Designing a minibinder against a bacterial transposase

Target, a bacterial transposase: MTDLGILQEIIEDEFLDIVKNILKPSEEKLRVVLNDKSFIDIRLSQKVKNRFDFHWERRHINGTIFRYDNFPDIRFKHLKSFPEHFHYQKDNKVIEAKFRKSPKQGFKDFMNFVRSYLKKEK

Starting binder: NRRYTLAEAVAAARRIVEGQVGDPQRADDLIEDFTRFMAAYFAVKDTRGDGLISIANHRELMGIIRAALEAYLSQ

Here is the predicted structure of the unmutated complex.
Amino acid sequence: MTDLGILQEIIEDEFLDIVKNILKPSEEKLRVVLNDKSFIDIRLSQKVKNRFDFHWERRHINGTIFRYDNFPDIRFKHLKSFPEHFHYQKDNKVIEAKFRKSPKQGFKDFMNFVRSYLKKEK
Amino acid sequence: NRRYTLAEAVAAARRIVEGQVGDPQRADDLIEDFTRFMAAYFAVKDTRGDGLISIANHRELMGIIRAALEAYLSQ
């Protein structure tokens, strides 16, 4: 249902204020380069139903990452959001995801988080 | 002391998936997804930086994979 083309349209319609470039390294991955030279890797699997991974890469800037994904990792079954979970600043710091669960709505929520986070760093 | 590469973990995951999934295309799709997950797991657990994880970490990883497969097959 949701595909990378729909997510790219959302970026172009609503998030160009923080975006420097959009790349498509493969059929299953978009790379969104942000104005601060960080990037967001977007993976959305049509092969595994509703499997998504939204990864904000900042290690080259400040040593951090943020990732919203729904791999059903049993280590996180205690989170109310399971299978969805949020890696906050570090890959091994996993918290309850407060984003909507659908790939489309969850992607918008994640992008809004990114925009707000960048604003607060000023 | 036995330690494991990502390729060895992927091979083990493939055996798990193929033991339960008869459709080769579906098996390949699941293994591709699991491989990306396992690469991220190694990035956290490869504390020596030499591409290897301990037997304890490998056992944990295979348990995670088995549980994830069960979740996908019950959908």

All structures and binding effects described here are inferred by computation, and none has been observed in an experiment.

1. What happens if the binder's aspartate 33 is changed to arginine? The variant comes out far behind in the prediction, so the starting design remains the reference, the best design so far and the one on which the next step is made. Asp33, in the binder's second helix, lies against the target's Val48 and Arg51 and forms a salt bridge with Arg51. With arginine there, the binder cannot be placed reliably on the target. A likely reason is that a long, positive side chain now faces a positive partner, turning attraction into repulsion.

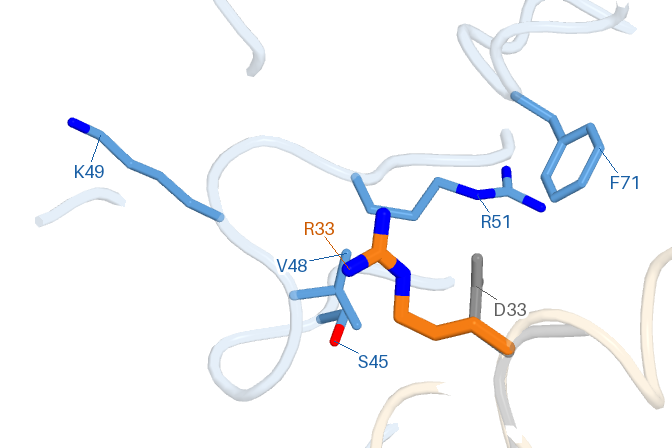
Aspartate 33 to arginine, overlaid on the reference pose near the target's Val48, Arg51 and Phe71, with the old side chain in gray, the new one in orange and target residues in blue. Dashes in these pictures mark polar contacts in a single prediction; only those that persist from model to model count as bonds in the text.

2. How does the binder fare with glutamate 32 to serine, phenylalanine 37 to valine and isoleucine 64 to glutamine? Together these replacements are expected to hurt, and they are dropped. In the reference, the binder's Glu32 forms a salt bridge with the target's Lys47, Phe37 rests on the target's Phe71 and Asp73, and Ile64, in the third helix, rests on its Asp73 and Arg75. The variant settles into a different pose, in which none of the new side chains keeps a steady contact. Giving up a charge pair and hydrophobic bulk at once may leave too little to hold the original arrangement.

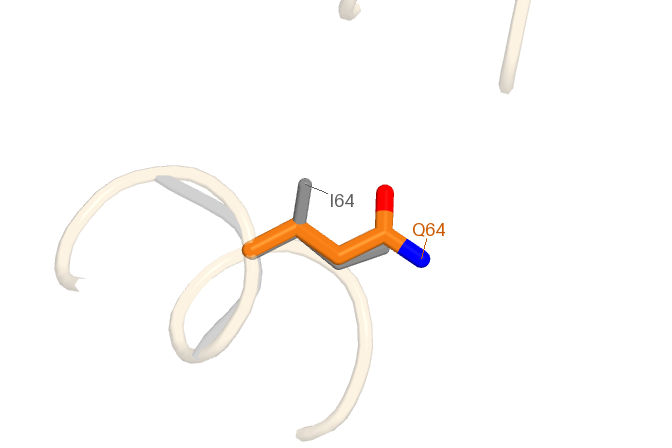
Isoleucine 64 to glutamine, with the old binder overlaid on the new pose and no target residue near enough to be drawn.

3. What does aspartate 29 to serine do on its own? It is expected to hurt badly, and the reference stands. The binder's Asp29, in the second helix, lies against the target's Lys47, and the serine variant has no dependable pose. Serine is shorter and uncharged, so it may give up both contact and a general attraction to the lysine. Still, Asp29 makes no salt bridge in the model, and its modest contact does not fully explain so large an effect.

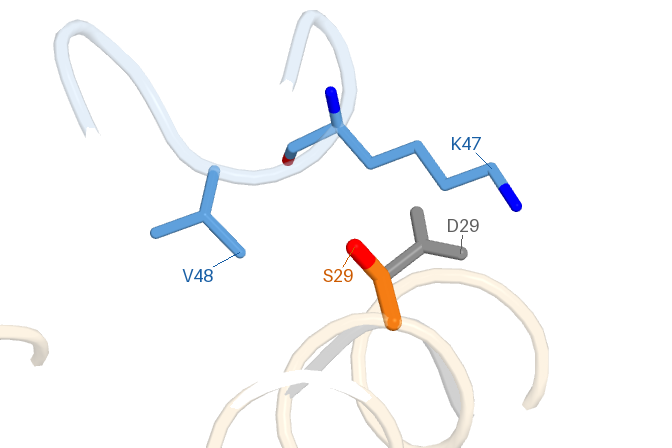
Aspartate 29 to serine, overlaid on the reference pose beside the target's Lys47 and Val48.

4. Suppose the binder takes tyrosine 41 to phenylalanine, glutamate 60 to aspartate and tyrosine 72 to phenylalanine: what follows? The prediction puts this combination far behind, and it is set aside. In the reference, Tyr41 lies against the target's Arg75, Glu60 only grazes that arginine, and Tyr72 sits on the target's Val48 and Pro72. Each replacement is chemically mild, removing a hydroxyl group or shortening an acid, yet the variant's placement becomes uncertain. The contacts do not show which change is responsible.

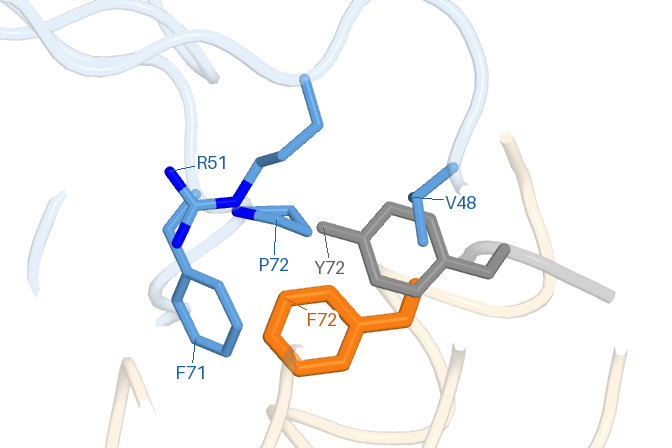
Tyrosine 72 to phenylalanine, overlaid on the reference pose with the target's Val48, Arg51, Phe71 and Pro72.

5. What is the effect of isoleucine 64 to phenylalanine? This replacement is expected to hurt a great deal, so isoleucine stays. The binder's Ile64 fits against Asp73 and Arg75 in a loop of the target, whereas with phenylalanine no reliable complex emerges. Both side chains are hydrophobic, which suggests that shape matters here. A broad, rigid ring may not fit where a compact, branched side chain does.

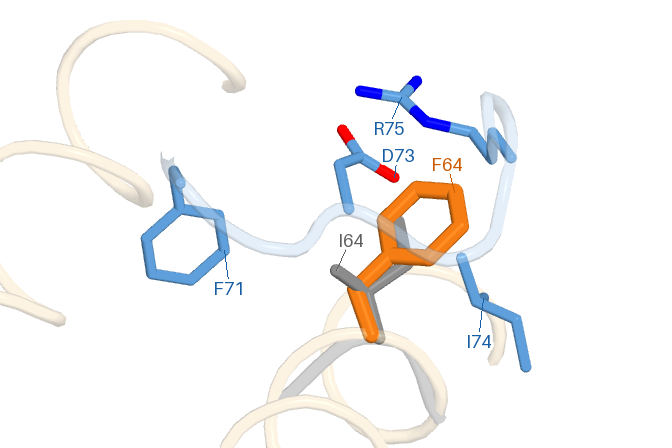
Isoleucine 64 to phenylalanine, overlaid on the reference pose next to the target's Phe71, Asp73, Ile74 and Arg75.

6. What is the effect of alanine 71 to tyrosine? The variant comes out far ahead in the prediction and becomes the new reference. The binder's Ala71, near the end of the third helix, touches only the target's Pro72. Tyrosine keeps that contact and extends to the target's Phe82 and Pro83. Aromatic rings stack well against prolines and other rings, so the gain probably comes from covering a hydrophobic patch that alanine is too small to reach. As the only replacement in this step, it can take the credit.

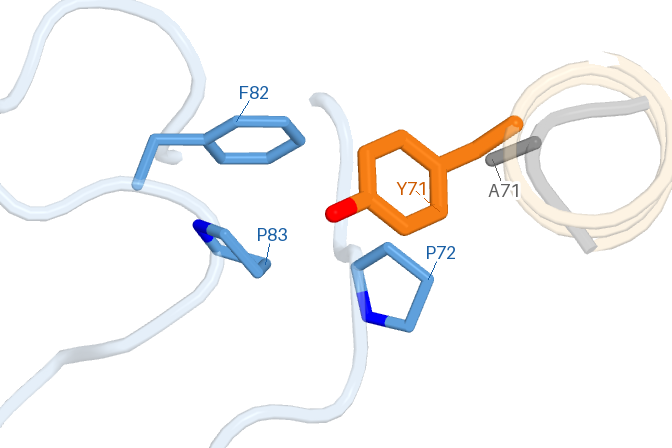
Alanine 71 to tyrosine, with the target's Pro72, Phe82 and Pro83.

7. With Tyr71 in place, how do aspartate 29 to glutamate, phenylalanine 37 to leucine and alanine 67 to isoleucine fare? They fall far behind in the prediction and are not kept. In the reference, the binder's Asp29 meets the target's Lys47, Phe37 meets its Phe71 and Asp73, and Ala67 meets its Ile74. The variant finds no convincing pose. The longer acid may sit poorly, leucine lacks a ring to set against the target's Phe71, and isoleucine may crowd a gap suited to alanine, but these possibilities cannot be separated.

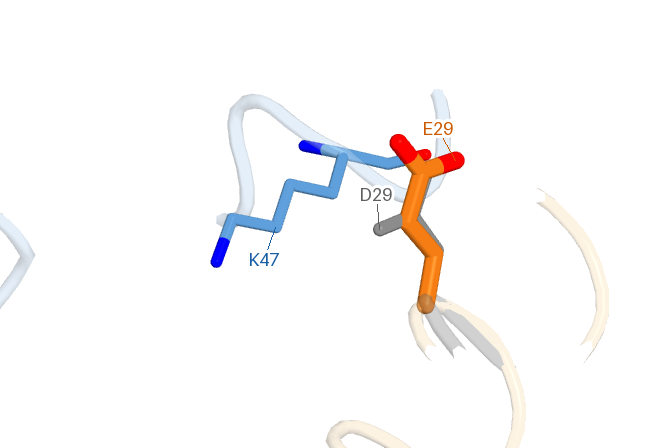
Aspartate 29 to glutamate, overlaid on the reference pose beside the target's Lys47.

8. What comes of glutamate 32 to arginine, alanine 68 to aspartate and tyrosine 71 to glutamate? This set is expected to hurt severely, and the reference is unchanged. The binder's Glu32 pairs with the target's Lys47, Ala68 lies on the target's Phe71, and Tyr71 covers the patch of Pro72, Phe82 and Pro83. After the replacements, the model cannot settle on a placement. Each is a plausible cause: arginine brings a positive charge toward a lysine, while the new acids face nonpolar surfaces that offer nothing in exchange for the water they would shed.

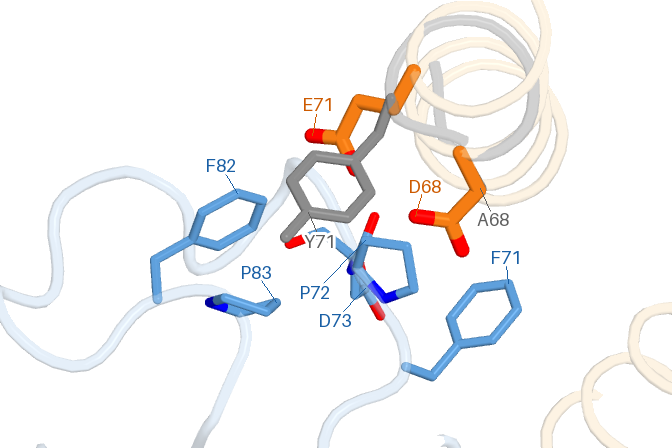
Tyrosine 71 to glutamate and alanine 68 to aspartate, overlaid on the reference pose with the target's Phe71, Pro72, Phe82 and Pro83.

9. Where do tyrosine 41 to asparagine, lysine 45 to alanine and glutamate 60 to lysine leave the design? It comes out about level in the prediction, so the reference is retained. All of these binder positions lie near the target's Arg75. In the current reference, Tyr41 only brushes it, Lys45 brings a like charge close, and Glu60 forms a salt bridge with it. In the variant, Asn41 makes a hydrogen bond to Arg75, while Ala45 and Lys60 have no lasting contact. The new bond and the relief of repulsion may offset the lost salt bridge, or these positions may simply matter little.

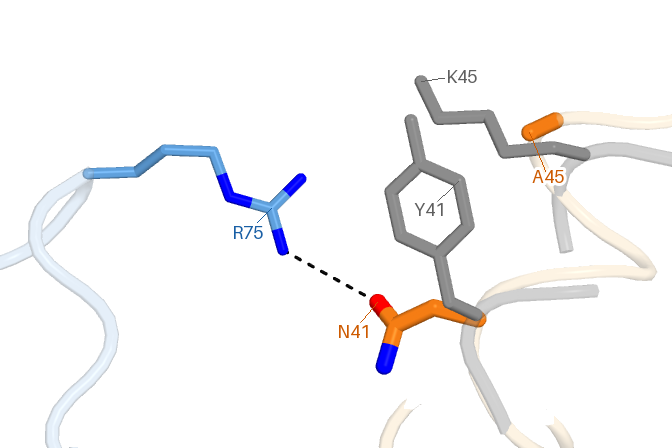
Tyrosine 41 to asparagine and lysine 45 to alanine, with the target's Arg75.

10. How does aspartate 33 to glutamine compare with the reference? It comes out behind in the prediction, and aspartate stays. The binder's Gln33 still lies against the target's Val48 and Arg51, but a hydrogen bond to Arg51 takes the place of the salt bridge. The neighboring salt bridge between the binder's Glu32 and the target's Lys47 also disappears. A neutral amide appears to be an incomplete substitute for the acid, and its extra length may disturb the pairing next door.

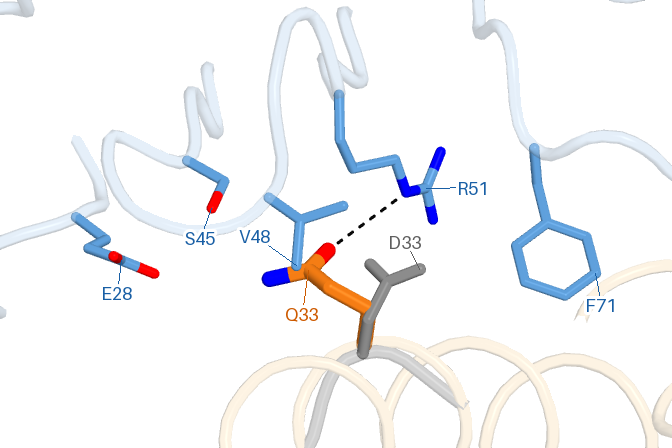
Aspartate 33 to glutamine, with the target's Glu28, Ser45, Val48, Arg51 and Phe71.

11. What if the binder receives glutamate 32 to tryptophan, aspartate 33 to tyrosine and tyrosine 72 to tryptophan? The prediction leaves this variant far behind, and it is discarded. Trp32 lies against the target's Glu28, Ser45 and Lys47, Tyr33 adds the target's Phe71 to the existing contacts with Val48 and Arg51, and Trp72 touches the target's Val48 and Pro72 just as tyrosine does. The salt bridges that positions 32 and 33 made with Lys47 and Arg51 are gone, however. On this charged part of the target, broader contact seems not to make up for lost charge pairing.

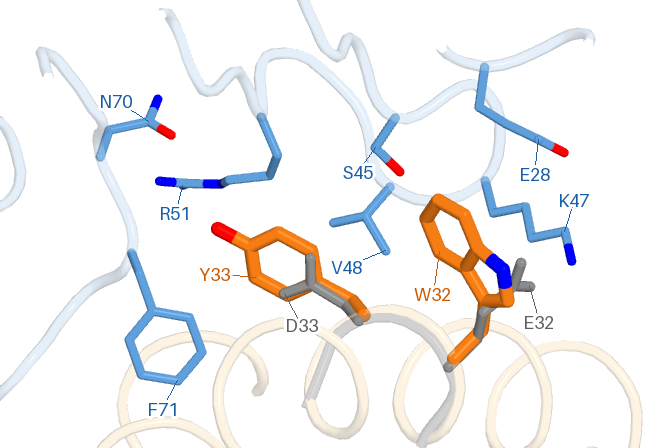
Aspartate 33 to tyrosine and glutamate 32 to tryptophan, with the target's Glu28, Lys47, Val48, Arg51 and Phe71.

12. And what about aspartate 33 to glutamate? It is expected to hurt, so it is not adopted. The binder's Glu33 keeps the contacts with the target's Val48 and Arg51, preserves the salt bridge to Arg51, and even adds one to the target's Arg43. These contacts do not explain the setback. One possibility is that the longer, more flexible side chain costs more to hold in place. Taken with the arginine and glutamine variants, the result suggests that this position favors short reach as well as negative charge.

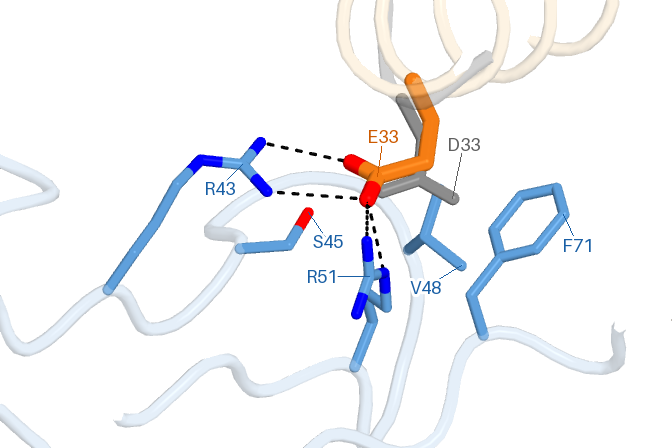
Aspartate 33 to glutamate, with the target's Arg43, Val48 and Arg51.

13. What do aspartate 33 to asparagine, phenylalanine 37 to methionine and isoleucine 64 to serine do together? They are expected to hurt greatly, and none is carried forward. No trustworthy pose is found for the variant. Asparagine has the size of the binder's Asp33 but lacks the charge that pairs with the target's Arg51. Methionine removes the ring that rests on the target's Phe71 and Asp73, and serine offers little bulk against its Asp73 and Arg75. Any or all of these losses could be responsible.

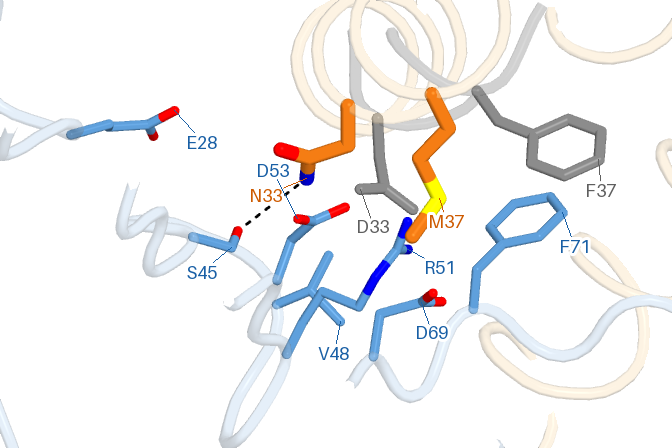
Phenylalanine 37 to methionine and aspartate 33 to asparagine, with the target's Val48, Arg51, Asp53 and Phe71.

14. How does glutamate 32 to lysine turn out? The variant lands far behind in the prediction, and glutamate stays. The binder's Glu32 has mixed surroundings, with a salt bridge to the target's Lys47 but also the like charge of the target's Glu28 close by. Lysine could in principle pair with Glu28, yet the variant has no well-defined pose. The attraction to Lys47 thus appears to matter more, which also fits the setbacks in the combinations that put serine, arginine or tryptophan here.

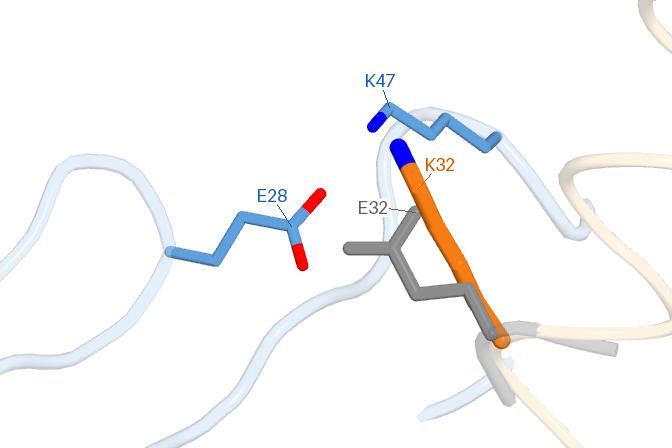
Glutamate 32 to lysine, overlaid on the reference pose with the target's Glu28 and Lys47.

15. What does isoleucine 65 to leucine do? It is expected to hurt, and the reference holds. This position in the binder's third helix makes only glancing contact with the target's Phe71, whichever side chain it carries, so the interface contacts offer no explanation. The different branching of leucine may alter how the binder's own helices fit together, but that is conjecture.

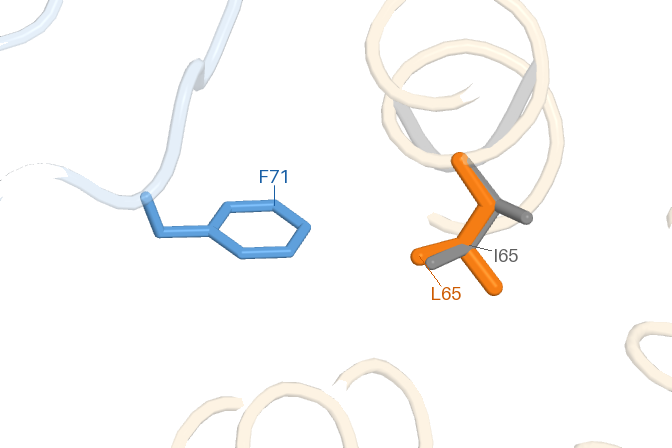
Isoleucine 65 to leucine, with the target's Phe71.

16. How does the design respond to alanine 40 to glutamine, valine 44 to phenylalanine and tyrosine 72 to glutamate? It comes out ahead in the prediction, and all three replacements enter the new reference. The binder's Ala40 has no steady contact, whereas Gln40 forms hydrogen bonds with the target's Asp53 and Arg67 and lies along Arg67. An amide suits such a pair because it can both donate and accept. Val44 touches only the target's Asp91, while Phe44 also reaches its Arg59 and Ile65. The binder's Glu72 trades tyrosine's contacts with the target's Val48 and Pro72 for a salt bridge with Arg51. Each change could contribute, but none is tested alone.

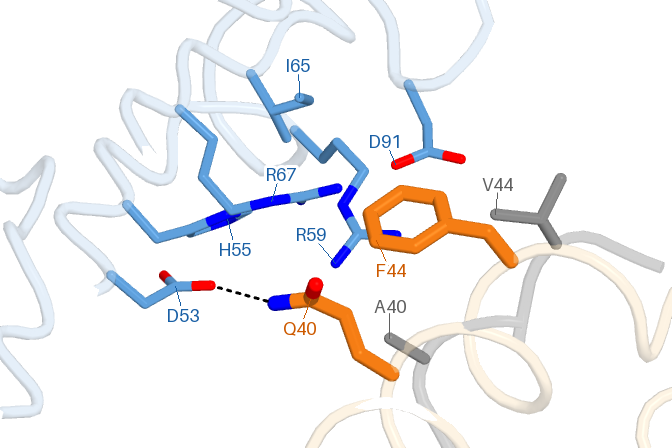
Valine 44 to phenylalanine and alanine 40 to glutamine, with the target's Asp53, Arg59, Ile65, Arg67 and Asp91.

17. What happens with glutamine 40 to tyrosine? The prediction shows essentially no change, so glutamine is kept. The binder's Tyr40 retains a hydrogen bond to the target's Asp53 and lies against Asp53, His55 and Arg67, and the binder's Phe44 now touches His55 as well. The hydrogen bond to Arg67 is lost. The added surface contact may roughly balance that loss, suggesting that the site accepts different side chains able to reach and bond with Asp53.

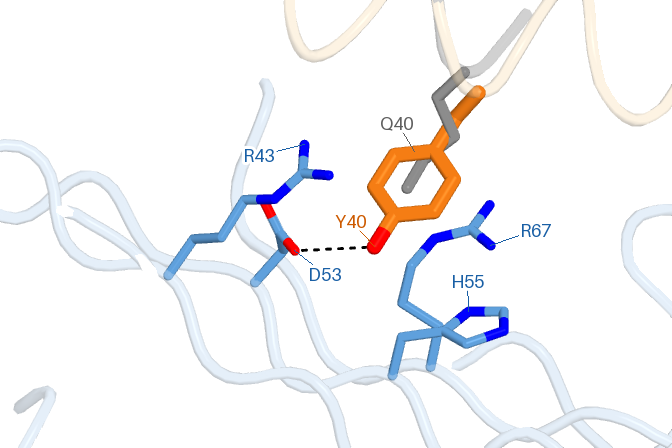
Glutamine 40 to tyrosine, with the target's Arg43, Asp53, His55 and Arg67.

The best design overall is the reference from step 16. It carries alanine 71 to tyrosine from step 6, along with alanine 40 to glutamine, valine 44 to phenylalanine and tyrosine 72 to glutamate. It comes out far ahead of the starting binder in the prediction, and its interface is modelled with confidence.

Final binder: NRRYTLAEAVAAARRIVEGQVGDPQRADDLIEDFTRFMAQYFAFKDTRGDGLISIANHRELMGIIRAALEYELSQ

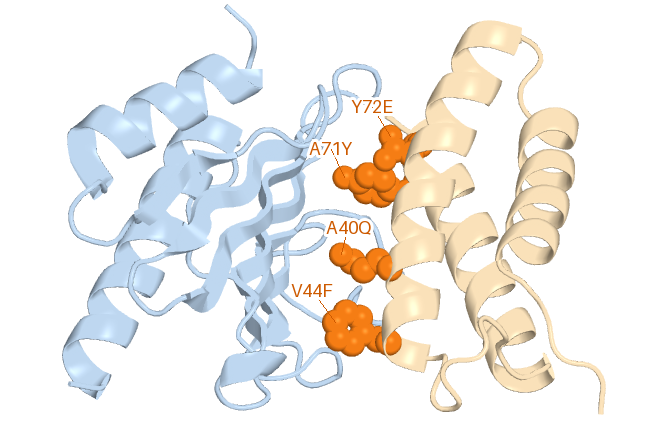
The whole final complex, with the target in pale blue, the binder in pale orange and the side chains that differ from the start as orange spheres.

For this target, the predictions favor a binder that presents acids to the target's Lys47 and Arg51: aspartate at binder positions 29 and 33, and glutamate at 32. Position 33 is particular, since even glutamate falls behind there. Next to these, the predictions favor close nonpolar contact with the target loop from Phe71 to Arg75, supplied by the binder's Phe34, Phe37, Ile64, Ala67 and Ala68, although among these only Ile64 is changed on its own. The clearest single gain is tyrosine at binder position 71, covering the target's Pro72, Phe82 and Pro83.

As a group, the predictions also favor a long hydrogen-bonding side chain at binder position 40 for the target's Asp53 and Arg67, an aromatic ring at 44 for its Arg59, Ile65 and Asp91, and an acid at 72 for its Arg51. Binder positions 41, 45 and 60, around the target's Arg75, appear to allow some variation. The predictions argue against positive charges at binder positions 32 and 33, against trading the acids at 29, 32 and 33 for neutral or bulky side chains, and against phenylalanine at 64 or leucine at 65. With less certainty, they also disfavor removing the ring at 37 and placing acids at 68 and 71, where the binder faces the target's hydrophobic surface.